# Antibody Fv variants against the Nup98-Nup96 peptidase S59 domain

The target is the peptidase S59 domain of nuclear pore complex protein Nup98-Nup96 from *Dictyostelium discoideum*.

Target sequence: RDGYQCVPSIKELSKKTDKELSSVQGFTISRDGCGSIYFPGSTNLVALDLDDIVDIEPREVSVYKDEETKPEIGYGLNRDAVVTLENCWPKNKNGEVVKEDGTILDKYENALKKVSAKSDCGFVSYSRSNGTWVFTVKHF

Starting Fv, numbered sequentially along each chain: VH: QVQLQESGPGLVKPSQTLSLTCSFSGFSFTGVGQTVGWIRQPSGKGLEWLAHISAKNAKHYNPSLKSRLTISKDTSKNQVSLKITSVTAADTAVYFCARGGITNSVFDSWGQGTLVTVSS VL: DIQMTQSTSSLSASVGDRVTITCRASQSIGFDLNWYQQKPGKAVKLLIYWADRLQSGVPSRFSGSGSGTDYTLTISSLQQEDFATYFCQQDYSLPSTFGQGTKLEIK

A model of the two together, with the target as the first chain:
């Protein structure tokens, strides 16, 4: 899929046996300019269609959009992960981004913490220098 | 254009279970951090937050009613439901559903509400 | 639970007046204060979030101020369509709670 990348790369993954794909270490999927999802430890990628499962958008991530195809917690990509979203900035009423450090970014960071809490996610950090929001999930 | 609409039974007898459905359009309930909540308003009174559910099935309830509330979602139908067990006249209210805003973490879009009356 | 108090339950004013509606929290809630407008038979409308940020599509005559425990909603020049009930809401901690409302009646 355009703008998406993996670690290990798709080329490296295509060379692995099913046994090797059942235990991929530190699997990461990213989209240029949007963000990334890091799956710590061992991940079973056997028979997964990553293009169908993962959607990384500006300020938003979805894994398993179709609830009927989502596996039980702990299986496939429905597991713990670290999500990094780039270029997360508040906007004024004209739709222009506001990057100036101060009260507006204080409120925005507080809102990101509340969004995380409402979804039982773990807030990790928000970088005011580049608008990077990092949080953890226990599952998707 | 985000839209939400509540549907409910109108009239429910005491001790029964009240079931409400929120149907929405103009957004997908799939992104991490997206929420839908329920708020009620007895006639001539203030608003009371009841519960919210995230797209990741994270659920939070008002502690004063927690033992009687069940919130659930059906992502394929773009619906969120609320059940209230063992209803009494005190549960007579207008019931609203609302979406939690992605950019500001507040209830930025509400339905018009549906009246539920608990009466013998 | 955090109690939100709107000390004025009803307020009368004329078109063109400057109107101020107040809200007090039982403890500090920082900037986690929102204002809503409710008209009979209509969906509740978000006006102000984060204490002083105007929601998209809301007329600029509406403004909010305050932090900590004391907050105000101001309508700088009251219009006929502003007749409604106004609620504050804290979203600092669960359960989220609302003020009792201030009904604005236009003479």

All structures and effects on binding are computed, and none has been tested experimentally.

## Heavy CDR-H1 and neighboring loops

Design 1, heavy T30R+S105G, is predicted to be on par with the starting Fv, which remains the incumbent. Heavy R30 still lies against target K65 but loses threonine's hydrogen bonds to target S62. Heavy G105 gives up packing on target K114 while keeping a backbone hydrogen bond to K118. A new backbone bond from heavy G31 to target E60 may partly compensate.

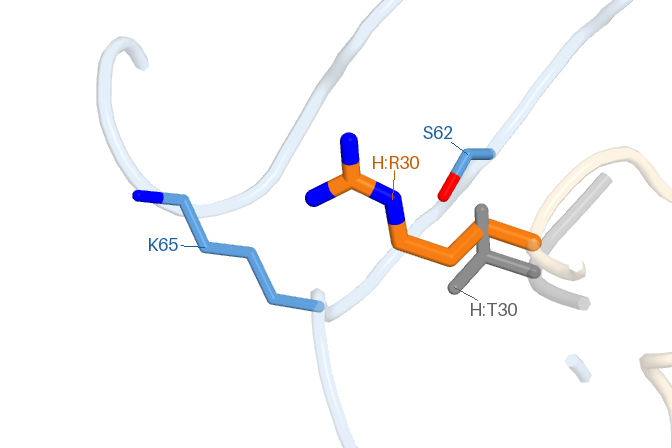
Heavy T30R beside target S62 and K65, with the old side chain gray, the new one orange and target residues blue. Each close-up shows one of several predicted models, with close polar atoms joined by dashes; a bond that most other predictions lack is treated as absent in the text.

In design 2, heavy T30H+H52Y seems inconsequential for modeled binding. Heavy H30 likewise keeps contact with target K65 and loses the bonds to S62, which suggests that they are dispensable here. At heavy 52, one aromatic ring replaces another against target K118.

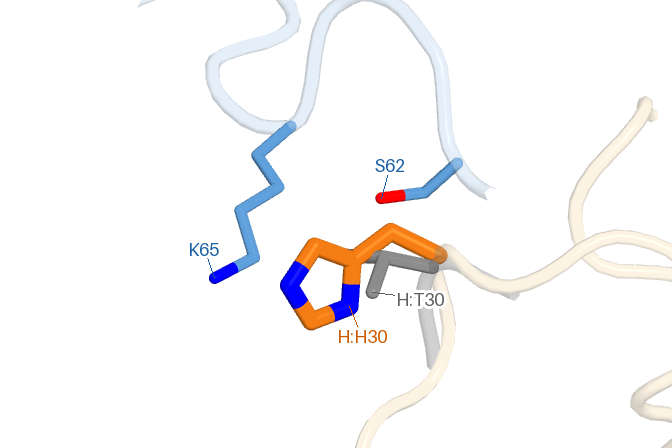
Heavy T30H with target S62 and K65.

## CDR-H2 and the light-chain contacts

According to the model, design 3, heavy A58Y + light D32Q+D52E, greatly decreases binding. In the incumbent, light D32 and D52 form salt bridges with target K114 and K107, respectively. Neutralizing one carboxylate and lengthening the other could disturb both pairs, but the variant cannot be placed reliably, so its contacts are unknown.

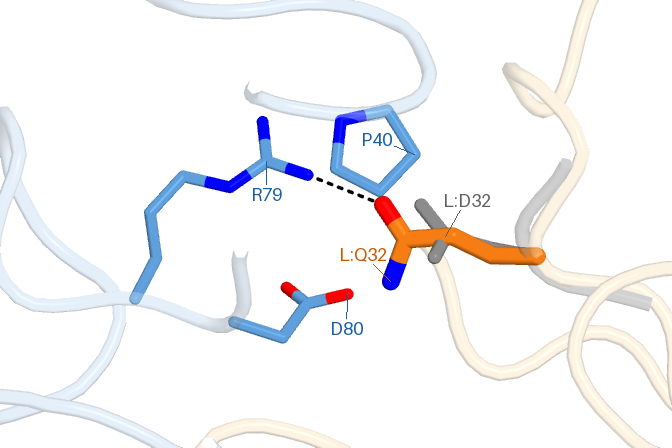
Light D32Q with target P40, R79 and D80, the old binder overlaid on the new pose.

Design 4, heavy T35H+A58S + light F31L, is expected to bind far more poorly than the incumbent. Beforehand, heavy T35 grazes target K118, heavy A58 rests on target S119 and D120, and light F31 covers target T103 and K107. No dependable binding mode emerges to show which substitution matters.

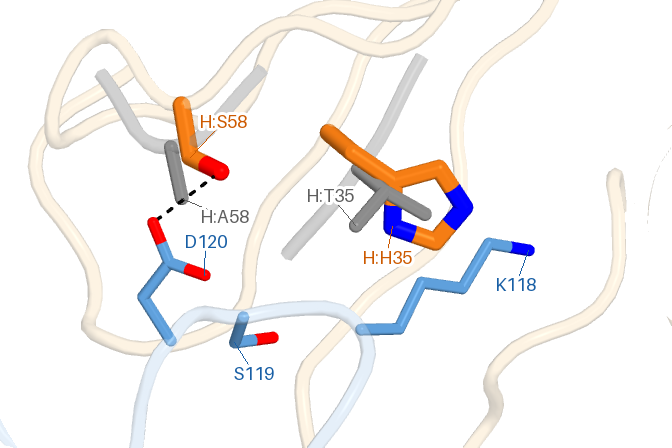
Heavy A58S and T35H with target K118, S119 and D120.

In design 5, heavy G31K+A58Y+H60Y appears unfavorable to predicted binding. The lysine turns a marginal contact into salt bridges with target D55, E57 and E60, and both tyrosines hydrogen-bond to target D120. However, backbone bonds from heavy T30 to target S62 and from heavy G33 to target S119 disappear. Disturbing CDR-H1 may cost more than the new polar contacts return.

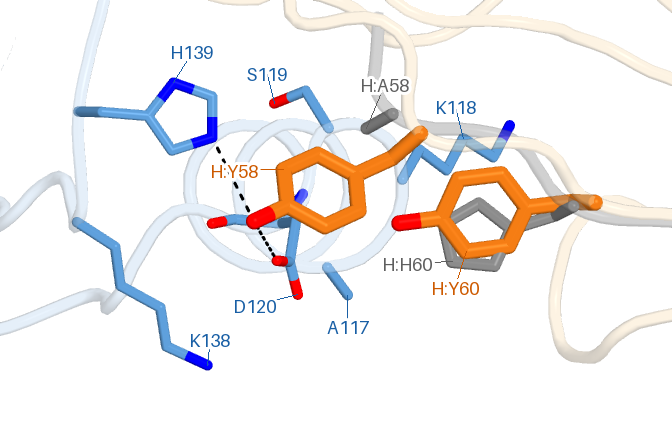
Heavy A58Y and H60Y with target K118, S119, D120 and H139.

The model indicates that design 6, heavy Q34K + light F31Q, sharply decreases binding. Heavy K34 forms a salt bridge with target E60, which glutamine only brushes, and light Q31 hydrogen-bonds to target K107 but leaves T103. Heavy T30 loses its bonds to target S62, and heavy V32 its backbone pairing with target V61, again suggesting a poorly seated loop.

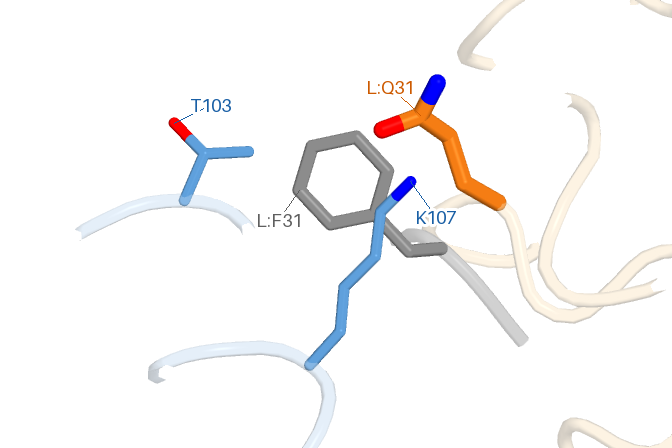
Light F31Q with target T103 and K107.

Design 7, heavy K56H+A58D+S105W, is predicted to be a much poorer binder. Heavy D58 brings a negative charge close to target D120. Heavy W105 reaches target Y108, A111, L112 and V115 but forfeits the backbone bond to K118, and heavy V32 no longer pairs with target V61. Both repulsion and crowding are plausible causes.

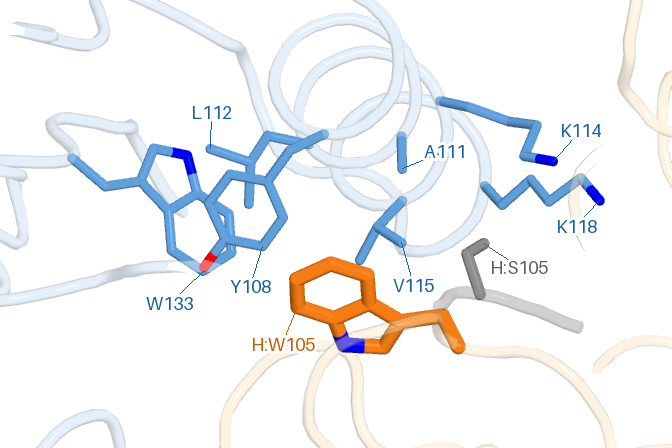
Heavy S105W with target Y108, A111, L112, V115 and K118.

In design 8, heavy T30D+H60W + light W50F seems highly unfavorable to computed binding. The incumbent's light W50 spreads across target K107, Y108 and A111, and heavy H60 hydrogen-bonds to target D120. Changing the ring sizes could spoil either fit, although the new pose is too uncertain to tell.

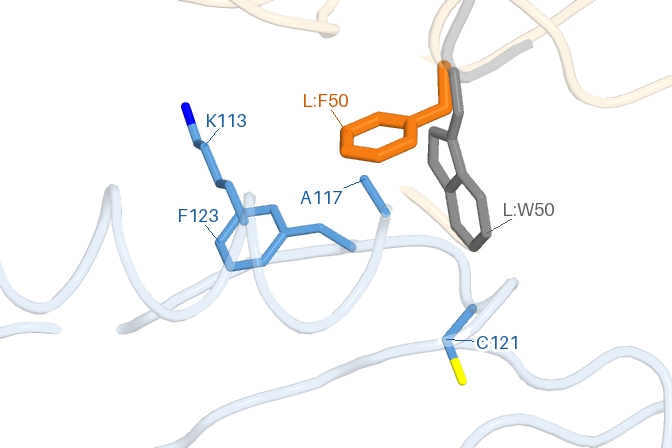
Light W50F with target K113, A117, C121 and F123, the old binder overlaid on the new pose.

## CDR-H3 and its surroundings

According to the model, design 9, heavy N104T + light F31Y, increases binding, and it becomes the incumbent. Heavy T104 skims target A111, as asparagine does, and also V115. Light Y31 preserves the packing on target T103 and K107, while heavy I102 gains contact with target E60. These small changes do not clearly explain the gain.

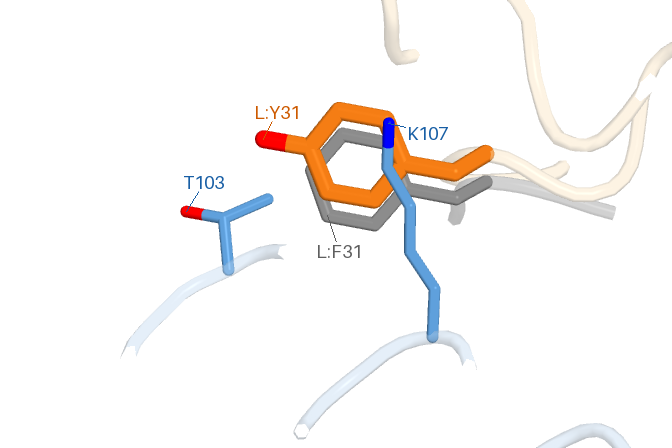
Light F31Y with target T103 and K107.

Design 10, heavy H52D+I102K + light R53T, is expected to bind less well than this new incumbent. Heavy K102 adds a salt bridge to target E60, but heavy D52 largely withdraws from target K118. Light T53, probably too short, loses arginine's hydrogen bond to the target K91 backbone and its packing on I104.

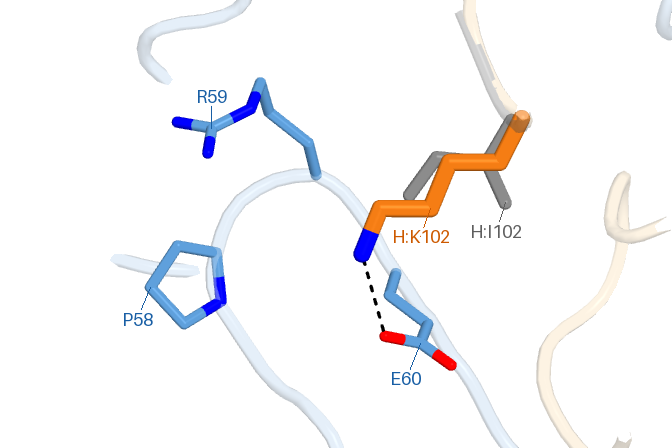
Heavy I102K with target P58, R59 and E60.

## The heavy-chain loops near target V115 and W133

In design 11, heavy G33T+K56M+A58Y appears unfavorable to modeled binding. Heavy T33 adds packing on target V115, W133 and F135, and heavy Y58 reaches target H139. Heavy M56 keeps contact with target F140 but loses lysine's bond to the S119 backbone and its packing on C121 and V137. Those losses may outweigh the gains, though no substitution is tested alone.

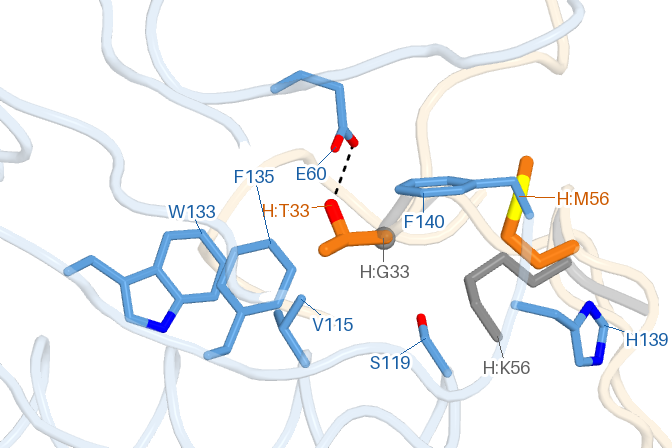
Heavy G33T and K56M with target V115, S119, W133, F135 and F140.

The model suggests that design 12, heavy V32L+T103L + light R53K, greatly decreases binding. The Fv shifts, and heavy L32 contacts target V115, W133 and F135 without valine's backbone pairing to V61. Heavy L103 loosens contact with target R59, Y108 and L112, and light K53 loses the bond to target K91. The longer side chain at heavy 32 may pull the loop out of register.

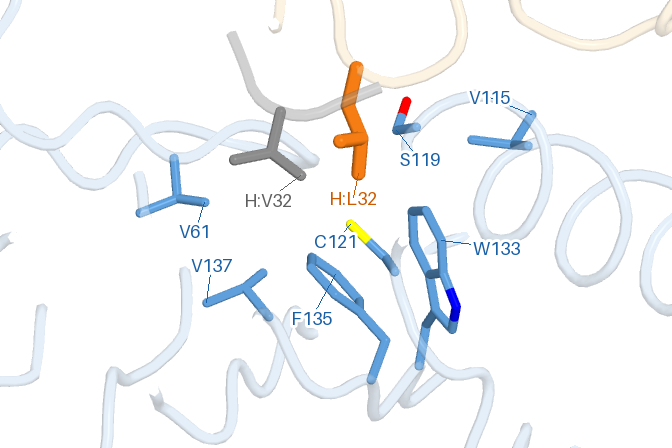
Heavy V32L with target V61, V115, W133 and F135.

Design 13, heavy G31S+S105Y, is predicted to be a poorer binder than the incumbent. Heavy S31 trades a backbone bond to target S62 for a hydrogen bond to E60, and heavy T30 loses its contacts. Heavy Y105 lies against target A111, L112 and V115 but, like tryptophan, sacrifices hydrogen bonding to K118.

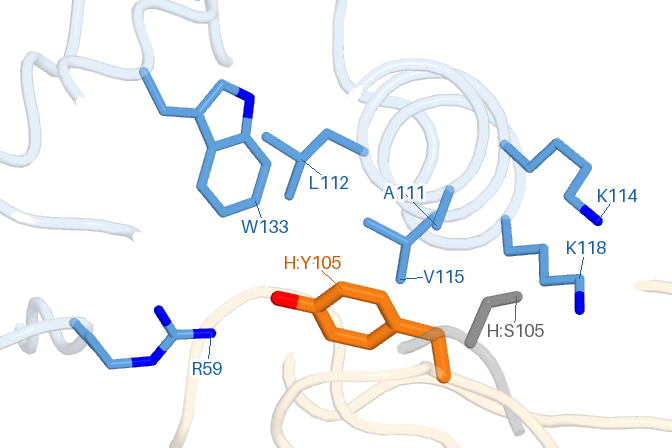
Heavy S105Y with target A111, L112, K114, V115 and K118.

In design 14, heavy G33L+T35I+K56N seems slightly favorable to predicted binding, and all three substitutions are carried forward. Heavy L33 exchanges glycine's backbone bond to target S119 for packing on V115, C121, W133 and F135, a nonpolar patch suited to leucine. Heavy I35 engages target K118 more fully than threonine does. Heavy N56 loses contact with target C121 and V137 but, unlike methionine, retains the bond to S119.

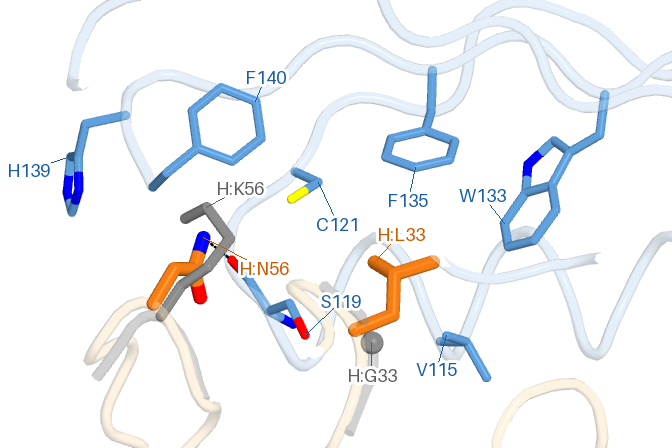
Heavy K56N and G33L with target V115, S119, C121, W133, F135 and F140.

## CDR-H3 and the light-chain edge

According to the model, design 15, heavy I102S + light Y31F+R53Q, leaves binding essentially unaffected, so design 14 stays the incumbent. Heavy 102 is marginal with either side chain, and light F31 packs as tyrosine does. Light Q53 loses the bond to target K91, with no evident net penalty.

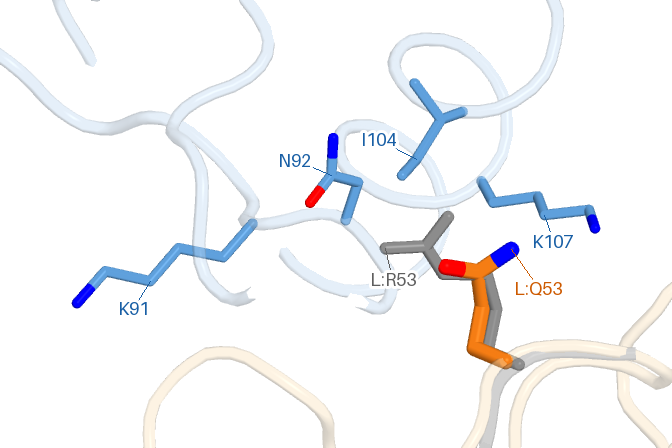
Light R53Q with target K91, N92, I104 and K107.

Design 16, heavy G100V+I102S + light Y31F, is expected to be a better binder and becomes the incumbent. Heavy V100 just reaches target K118, where glycine has no steady contact. Heavy S102 stays peripheral, and light F31 keeps target K107 but not T103. The backbones of heavy V32 and L33 gain hydrogen bonds to target E60. Comparison with design 15 points to heavy V100, perhaps through loop shape, or to the retention of light R53.

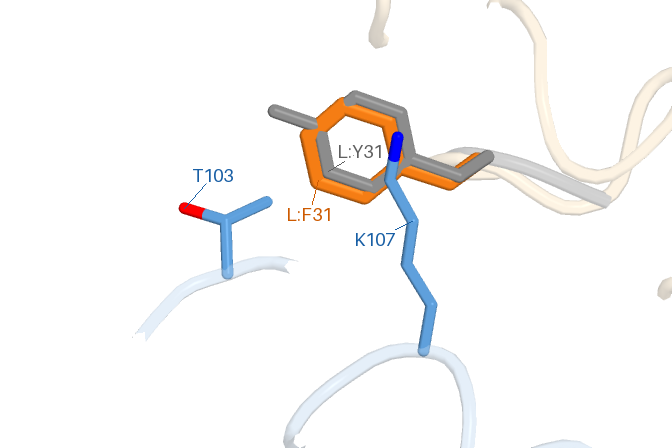
Light Y31F with target T103 and K107.

In design 17, heavy T30Q+T103Y appears inconsequential for computed binding and is not retained. Heavy Q30 still engages target S62 and K65. Heavy Y103 adds target C88 and W133 to threonine's contacts and hydrogen-bonds to the R59 backbone. These gains may be offset as heavy L33 leaves target V115 and heavy V32 loses a backbone bond to target S119.

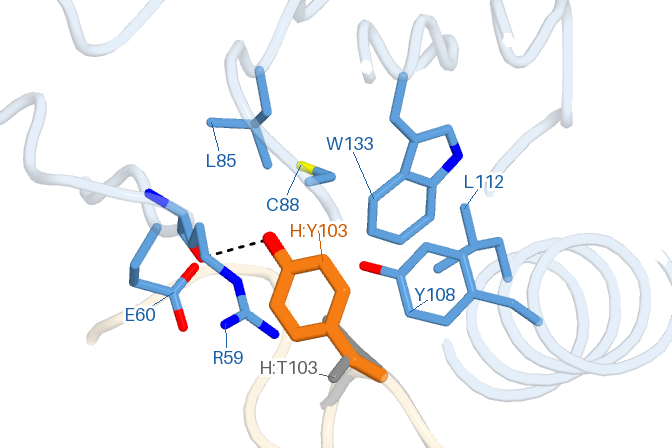
Heavy T103Y with target R59, C88, Y108, L112 and W133.

## The interface as a whole

Design 16 ranks highest and is predicted to bind far better than the starting Fv. It carries heavy G33L+T35I+K56N+G100V+I102S+N104T, with the light chain back at its starting sequence.

Sequence of design 16: VH: QVQLQESGPGLVKPSQTLSLTCSFSGFSFTGVLQIVGWIRQPSGKGLEWLAHISANNAKHYNPSLKSRLTISKDTSKNQVSLKITSVTAADTAVYFCARVGSTTSVFDSWGQGTLVTVSS VL: DIQMTQSTSSLSASVGDRVTITCRASQSIGFDLNWYQQKPGKAVKLLIYWADRLQSGVPSRFSGSGSGTDYTLTISSLQQEDFATYFCQQDYSLPSTFGQGTKLEIK

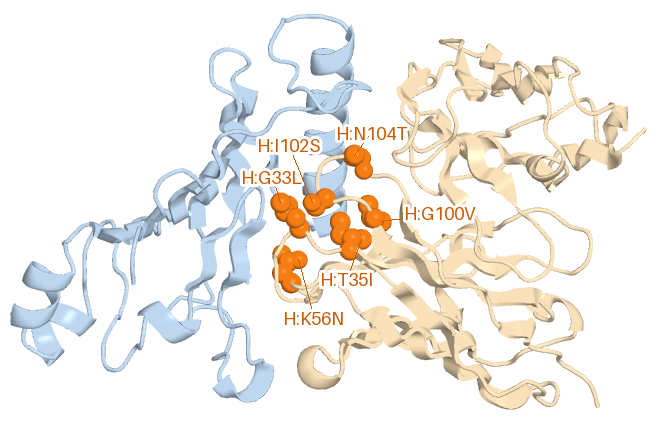
The whole final complex, with the target pale blue, the binder pale orange and side chains that differ from the start as orange spheres.

The predictions favor a CDR-H1 seated along target E60 to S62, with glycine at heavy 31 and valine at heavy 32 pairing with target V61. They also favor aliphatic side chains at heavy 33, facing target V115, W133 and F135, and at heavy 35 and 100, near target K118. Along target K118 to D120, the preferred set is a ring at heavy 52, hydrogen-bond donors at heavy 56 and 60, and small residues at heavy 58 and 105. In the light chain, the best models keep D32, D52 and D91 opposite the target's helical lysines K107, K114 and K118, with aromatic rings at light 31 and 50. Heavy 30 tolerates several polar side chains.

The predictions disfavor lysines placed against target E60, large aromatics at heavy 105, an acid beside target D120, and changes that break the backbone pairing with target V61. Because every design combines substitutions, these preferences are inferred from combinations and do not establish the effect of any single residue.